Reading an antibody interface on a ribbon-helix-helix protein, one variant at a time

The target is a CopG-family ribbon-helix-helix protein from Mesorhizobium, possibly a single domain of it; proteins of this family are best known as small DNA-binding regulators. The binder is an antibody Fv, a heavy-chain and a light-chain variable domain, and each chain is numbered sequentially from its first residue.

Target sequence: MTRQSIAEELESAADRIADISRADLQIILRRAALMLRNVAGVPLEPATEDALNSIAAEMKIGRADLIQIVLREWLETNAYLQVREIDEESETNGSA

Starting design, heavy chain and light chain: VH: EVQLVESGGGLVQPGKSLKLSCEASGFSFSNSPMHWVRQAPGRGLESVAYINSDGSSKKYADAVKGRFTVSRDNAKNLLFLQMNILKSEDTAMYYCARDDFGFDYWGQGTMVTVSS VL: DIQMTQSPSSLPASLGDRVTINCQASQDIDNFLNWYQQKPGKAPKLLIYYADHLADGVPSRFSGSGSGRDSSFTISSLESEDIGSYYCQQDEEEPVTFGPGTKLEIK

Every verdict on binding given here comes from a computed prediction of the interface, and the structures are models too; nothing was measured.

The starting antibody sat on the target's N-terminal residues and two helical stretches. Heavy-chain CDR-H1 reached target Asp24 and Arg31, CDR-H2 lay along target Ser5, Glu8, Glu9 and Ser12, and CDR-H3 met target Met1, Arg31 and Leu34. The light chain covered target Arg3, Thr2, Met35 and Asn38. The surface is therefore mixed: acidic and basic patches around a small greasy area.

The first variant carried heavy-chain D99I+G102W, both in CDR-H3. Asp99 had hydrogen-bonded to the backbone of target Met1 and packed against that residue, while Gly102 made only slight contact with it. Once this variant was considered, binding was expected to decrease relative to the running best, which remained the starting design. The model gave no reliable placement for either new side chain. Isoleucine cannot replace the polar contact of Asp99, which may be part of the reason, though the two substitutions were not separated.

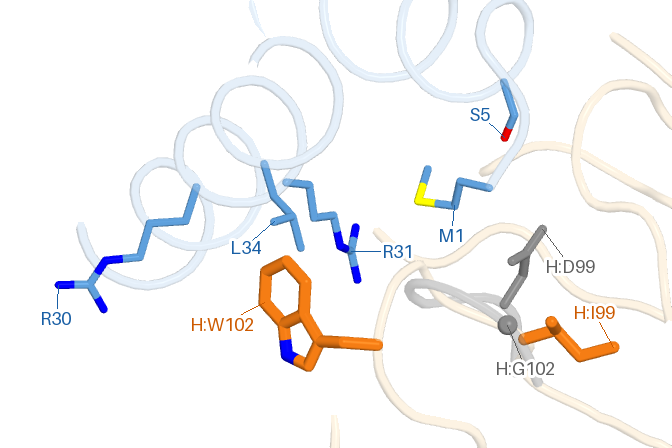
Heavy-chain G102W and D99I laid onto the earlier design's pose, near target Met1, Arg31 and Leu34, with old side chains gray, new ones orange and target residues blue. These views use one predicted model apiece and draw its polar contacts as dashes; only those that persist from model to model count as bonds in the text.

Next came light-chain F32E+Y49W. Phe32, in CDR-L1, had packed on target Arg3 and Met35; Tyr49, a framework residue, just reached target Leu34. Predicted engagement of the target persisted unchanged, and the running best was kept. Glu32 formed a salt bridge with target Arg3 and Trp49 packed on Leu34, but heavy-chain hydrogen bonds to Asp24 and Ser5 disappeared. The gains and losses may have offset one another.

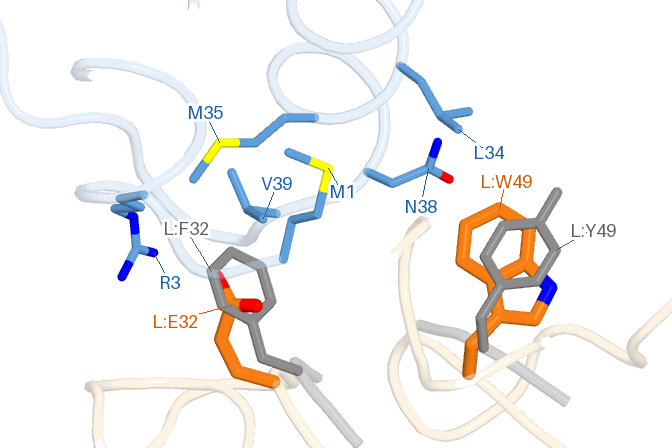
Light-chain F32E and Y49W, with target Arg3, Leu34, Met35 and Asn38 among the residues drawn.

The third variant combined heavy-chain S53E with light-chain E93L. Ser53, in CDR-H2, had hydrogen-bonded to target Glu9 through both backbone and side chain, and Glu93, in CDR-L3, lightly touched target Thr2. The predicted call was reduced binding, so neither substitution was carried forward. Neither new residue could be placed with confidence. A glutamate at 53 would bring negative charge towards Glu9, a likely source of repulsion.

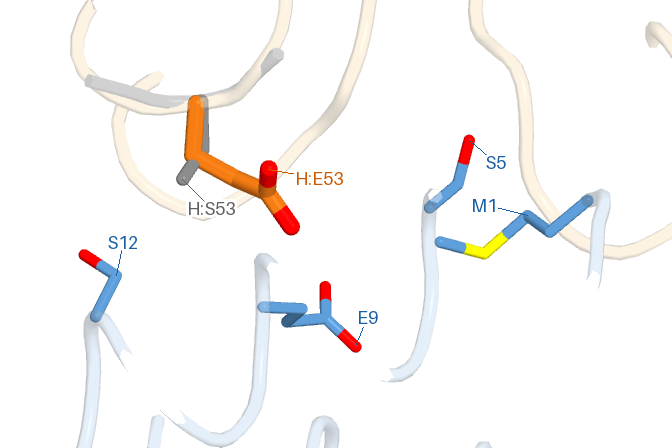
Heavy-chain S53E, with target Met1, Ser5, Glu9 and Ser12.

Heavy-chain S28Y+P33F+D100M followed. In CDR-H1, Ser28 had hydrogen-bonded to target Asp24 and Pro33 had packed on Met1 and Glu9; in CDR-H3, Asp100 had formed a salt bridge with target Arg31. Computationally, the binder carrying all three bound unfavorably compared with the running best, which stayed in place. The new contacts were too uncertain to interpret. Methionine has no charge to offer Arg31, which could account for some of the loss, but the other two changes may matter as much.

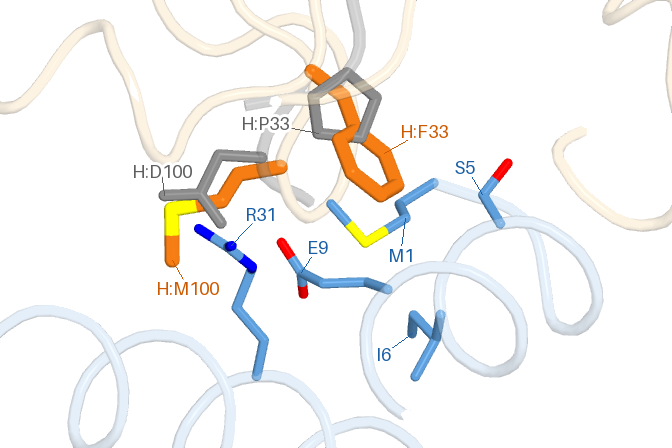
Heavy-chain P33F and D100M, with target Met1, Glu9 and Arg31 among the residues drawn.

The next pair was heavy-chain S53T with light-chain N31F. Ser53 still held target Glu9 by its two kinds of hydrogen bond, and light-chain Asn31, in CDR-L1, hydrogen-bonded to target Asn38. In this binder, the pair was predicted to reduce binding, and it was set aside. Neither replacement had a dependable modelled position. Phenylalanine cannot make the side-chain hydrogen bond that asparagine offered to Asn38, a plausible contribution to the loss.

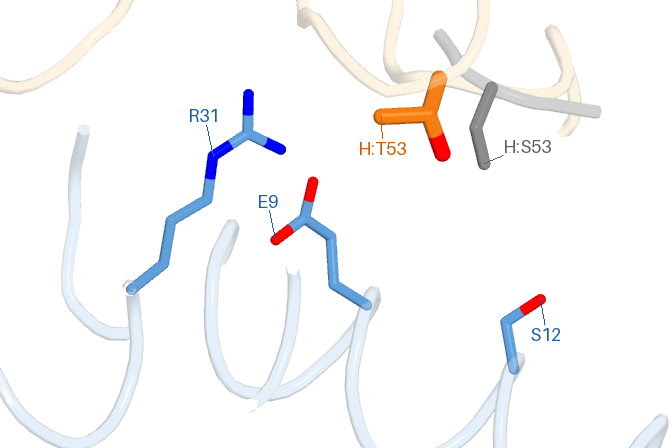
Heavy-chain S53T, with target Glu9, Ser12 and Arg31.

Then came heavy-chain S32N+Y50E+G102K. Ser32 had brushed target Arg31 and Gly102 had brushed Met1, whereas Tyr50, in CDR-H2, had hydrogen-bonded to target Ser5 and Glu8. Once this variant was considered, binding was expected to decrease greatly relative to the running best, which was retained. No trustworthy contacts emerged for the three new residues. Glutamate at 50 would face the like charge of Glu8, which probably hurt, although the triple change leaves the blame shared.

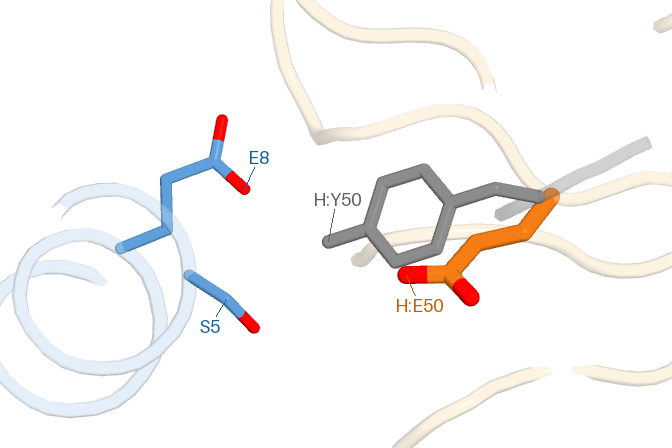
Heavy-chain Y50E, with target Ser5 and Glu8.

Heavy-chain S30R+K59R placed arginines in CDR-H1 and CDR-H2. Neither Ser30 nor Lys59 had a steady contact with the target. Predicted engagement of the target intensified, and this variant became the running best. Arg30 formed a salt bridge with target Asp24, while Arg59 formed one with Glu8 and packed on Gln4; the Ser28 hydrogen bond to Asp24 was lost. Two positive side chains finding acidic partners is a sensible explanation, though their shares are unknown.

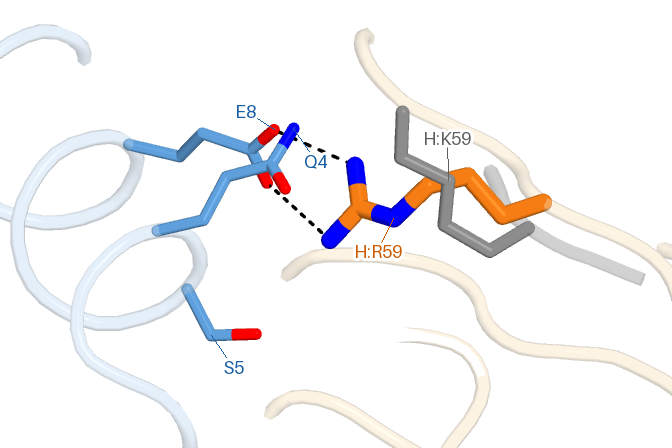
Heavy-chain K59R, with the old binder laid onto the new pose and target Gln4, Ser5 and Glu8 drawn.

Light-chain D30E+Y50G was tried on that design. Asp30, in CDR-L1, formed a salt bridge with target Arg3, and Tyr50, in CDR-L2, packed on Met35 and Asn38. The predicted call was no change in binding, and the running best stood. Glu30 kept the salt bridge, as its matching charge would suggest. Gly50 made no steady contact, so the tyrosine's packing seemed to add little, unless the other substitution masked its loss.

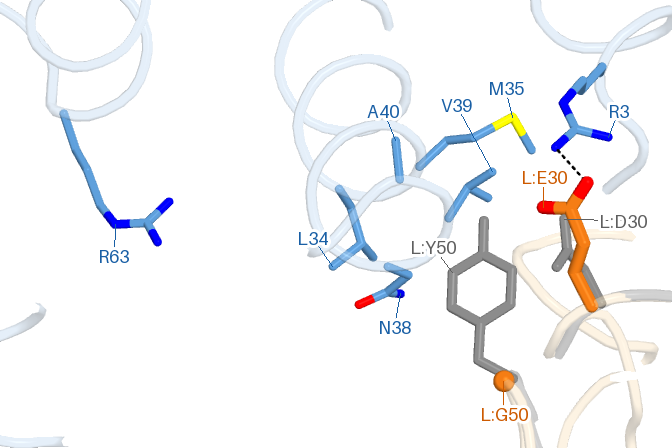
Light-chain D30E and Y50G, with target Arg3, Met35 and Asn38 among the residues drawn.

The following variant joined heavy-chain R59K with light-chain D30W+D91Y. Arg59 held Glu8 and packed on Gln4, Asp30 held Arg3, and Asp91, in CDR-L3, hydrogen-bonded to the backbone of target Met1 and packed on it. Computationally, this binder bound unfavorably compared with the running best, which did not change. Lys59 only grazed Gln4, Trp30 packed on target Ala40 instead of pairing with Arg3, and Tyr91 kept only the packing on Met1. Two lost salt bridges probably outweighed the new packing.

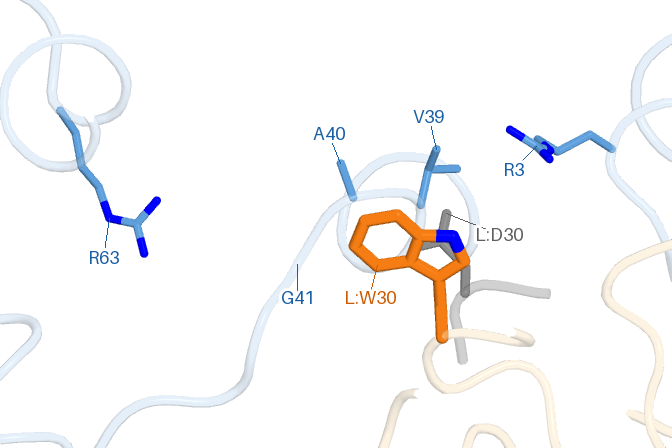
Light-chain D30W, with target Arg3, Val39 and Ala40 among the residues drawn.

Heavy-chain F101D came with light-chain V96S. Phe101, in CDR-H3, had packed on target Arg31 and Leu34; Val96, in CDR-L3, had grazed Thr2. In this binder, the pair was predicted to reduce binding, and the running best was kept. Asp101 barely reached Leu34 and Ser96 lost its contact. A charged side chain is a poor partner for leucine, the likeliest cause here.

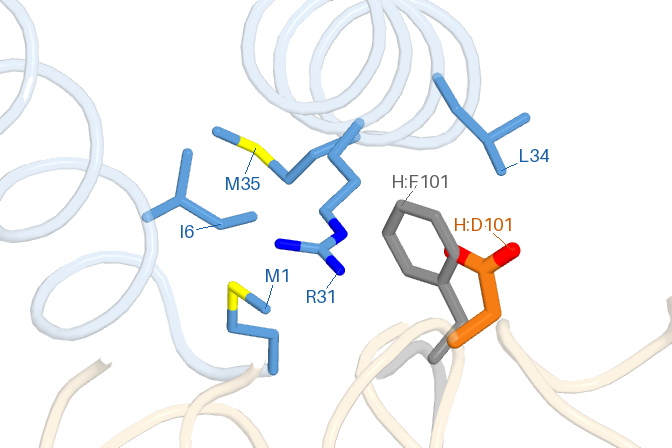
Heavy-chain F101D, with target Met1, Arg31, Leu34 and Met35 among the residues drawn.

Heavy-chain N31H+G102W came next. Asn31, in CDR-H1, hydrogen-bonded to and packed on target Asp24, and its backbone hydrogen-bonded to Arg31. Gly102 still made only slight contact with Met1. Once this variant was considered, binding was expected to decrease greatly relative to the running best, so the variant was dropped. Both new side chains lacked a confident position, and the contacts offer no clear explanation.

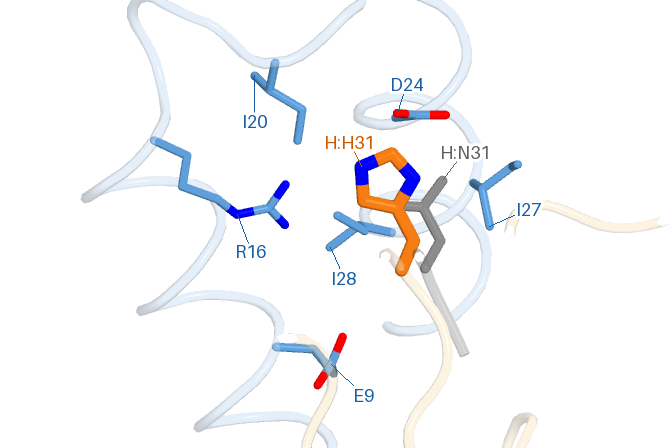
Heavy-chain N31H laid onto the earlier design's pose, with target Glu9, Arg16 and Asp24 among the residues drawn.

Heavy-chain N52Y was then paired with light-chain D30Q. Asn52, in CDR-H2, had lightly touched target Glu8 and Glu9, and Asp30 carried the salt bridge with Arg3. Predicted engagement of the target waned, leaving the running best untouched. Tyr52 did pack on Ser5 and Glu8, but the contacts to Glu8 from heavy-chain Tyr50, Ser57 and Arg59 vanished. Gln30, having no charge, merely grazed Arg3. The bulkier tyrosine may have displaced its neighbors.

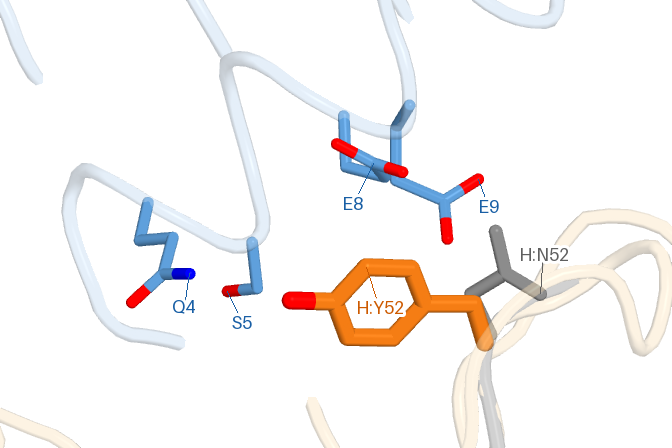
Heavy-chain N52Y, with target Gln4, Ser5, Glu8 and Glu9.

The next variant held heavy-chain S53A+D100S and light-chain E94D. Ser53 hydrogen-bonded to Glu9 through backbone and side chain. Asp100 paired with Arg31 and shared a backbone-to-backbone hydrogen bond with Met1. Glu94, in CDR-L3, hydrogen-bonded to target Thr2 and Ser5 and packed on Thr2. The predicted call was reduced binding, and nothing was carried forward. Only backbone hydrogen bonds survived at 53 and 100, and Asp94 no longer reached Ser5. The loss of several polar side-chain contacts is the probable reason.

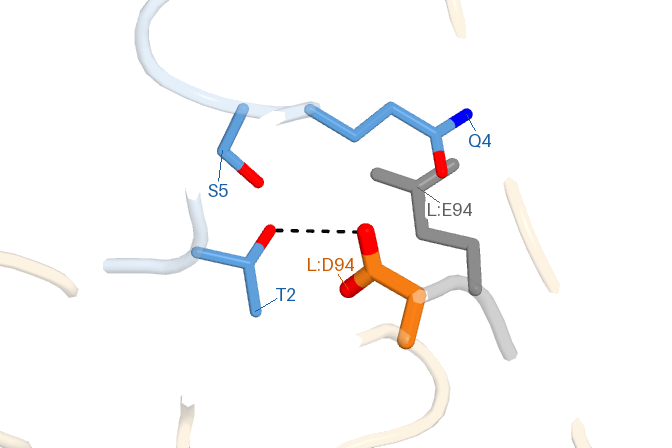
Light-chain E94D, with target Thr2, Gln4 and Ser5.

Heavy-chain P33N was combined with light-chain D30W. Pro33 packed on target Met1 and Glu9, and Asp30 again paired with Arg3. Computationally, this binder bound unfavorably compared with the running best, which held its place. Neither new residue settled into a reliable position. Tryptophan cannot supply the negative charge that Arg3 had been meeting, and that may explain part of the result.

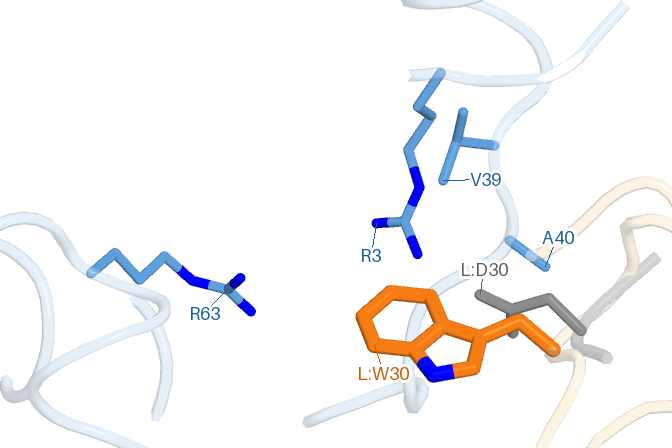
Light-chain D30W, with target Arg3, Val39 and Ala40 among the residues drawn.

Heavy-chain N31T+F101M were introduced together with light-chain H53K. Asn31 contacted Asp24 and Arg31 as before, Phe101 packed on Arg31 and Leu34, and His53, in CDR-L2, hydrogen-bonded to target Asn38. In this binder, the three together were predicted to boost binding by a large margin, and they became part of the running best. Thr31 gave up the side-chain hydrogen bond but kept its packing on Asp24 and its backbone bond to Arg31. Met101 preserved the packing of Phe101, and Lys53 only grazed Asn38. Elsewhere, Arg30 now packed on Asp24 and light-chain Asn31 gained contacts with Ala40. These modest shifts do not fully explain so large a gain, nor do they show which substitution drove it.

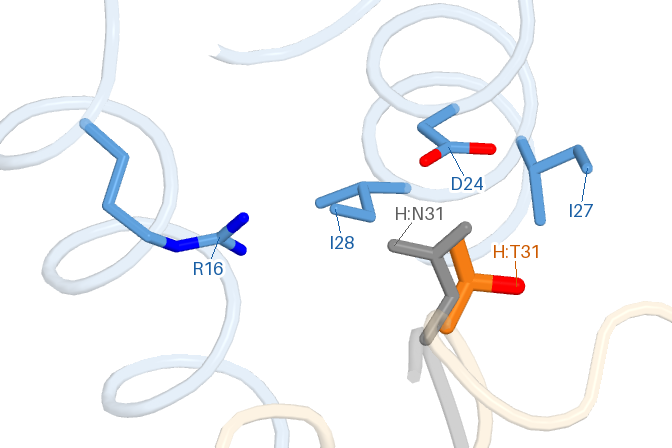
Heavy-chain N31T, with target Arg16, Asp24, Ile27 and Ile28.

Heavy-chain D54Q was tried with light-chain Y50S. Asp54, in CDR-H2, had hydrogen-bonded to target Ser12 and formed a salt bridge with Arg16 while packing on it; Tyr50 packed on Met35 and Asn38. Once this variant was considered, binding was expected to increase relative to the running best, and both substitutions were carried forward. Gln54 kept only the packing on Arg16, and Ser50 barely met Asn38. Met101 moved its packing from Arg31 to Met35. On paper more contacts were lost than gained, so the contacts do not account for the improvement.

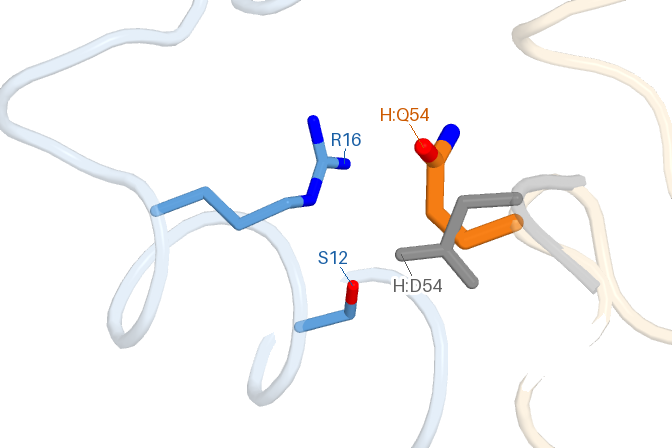
Heavy-chain D54Q, with the old binder laid onto the new pose and target Ser12 and Arg16 drawn.

Heavy-chain G102P was joined by light-chain F32Q. Gly102 only skimmed Met1, while Phe32 now packed on target Arg3, Met35 and Val39. Predicted engagement of the target waned, and the running best was unchanged. Pro102 behaved much like the glycine in its contacts, but Gln32 was left with faint touches on Met1 and Met35. Asp100 regained its salt bridge with Arg31, evidently without rescuing the design. Losing an aromatic side chain from this partly greasy patch is the likelier cause.

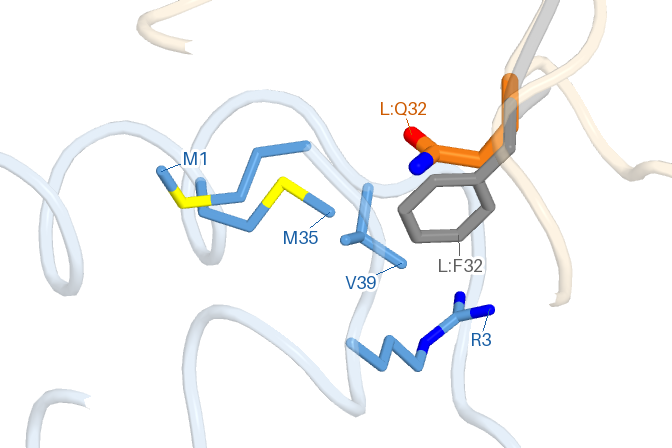
Light-chain F32Q, with target Met1, Arg3, Met35 and Val39.

The last variant paired heavy-chain T31N with light-chain F32E. Thr31 packed on Asp24 and bonded to Arg31 through its backbone; Phe32 packed on Arg3, Met35 and Val39. The predicted call was reduced binding, so the running best stood. Asn31 recovered the hydrogen bond to Asp24, but Glu32 merely skimmed Met1, Met35 and Val39, without the salt bridge to Arg3 modelled for it earlier. The lost packing of Phe32 probably mattered more than the recovered bond.

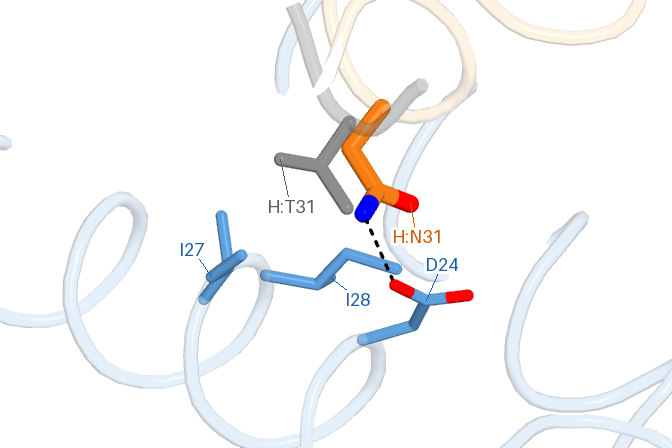
Heavy-chain T31N, with target Asp24, Ile27 and Ile28.

The overall best was therefore the design carrying heavy-chain S30R, N31T, D54Q, K59R and F101M with light-chain Y50S and H53K. It was predicted to bind far better than the starting design.

Final design, heavy chain and light chain: VH: EVQLVESGGGLVQPGKSLKLSCEASGFSFRTSPMHWVRQAPGRGLESVAYINSQGSSKRYADAVKGRFTVSRDNAKNLLFLQMNILKSEDTAMYYCARDDMGFDYWGQGTMVTVSS VL: DIQMTQSPSSLPASLGDRVTINCQASQDIDNFLNWYQQKPGKAPKLLIYSADKLADGVPSRFSGSGSGRDSSFTISSLESEDIGSYYCQQDEEEPVTFGPGTKLEIK

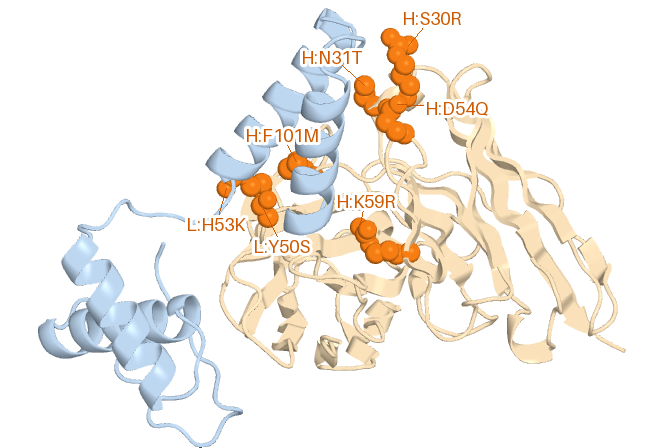
The whole final complex, with the target pale blue, the binder pale orange and the side chains that differ from the start shown as orange spheres.

Taken together, the predictions favor a binder that answers the target's charges one by one. On the heavy chain, arginines at 30 and 59 suit target Asp24 and Glu8, and lysine at 59 looked weaker, though it was tested in company. On the light chain, position 30 favors an acid facing Arg3: glutamate held level, while tryptophan and glutamine came with losses. Light-chain Glu92 also pairs with Arg3 but was never varied.

Around target Met1, the predictions favor keeping heavy-chain Asp99 and Pro33 and light-chain Asp91; every replacement tried there accompanied a loss. The same holds for heavy-chain Ser53 beside Glu9, where glutamate, threonine and alanine all fared worse, and for heavy-chain Tyr50 beside Ser5 and Glu8. Near Leu34 and Met35, heavy-chain 101 wants a nonpolar side chain, with methionine in the best design and aspartate in a poorer one. Light-chain Phe32 looks worth keeping in the final setting, although glutamate was tolerated there early on.

What to avoid is added acid beside Glu8 or Glu9, uncharged substitutes opposite Arg3, and changes at heavy-chain Gly102, where tryptophan, lysine and proline all appeared in weaker variants. Light-chain position 50 seems more forgiving, since glycine and serine both passed. Most substitutions were tested in groups, so these remain leanings, and whether any of these antibodies truly binds is unknown.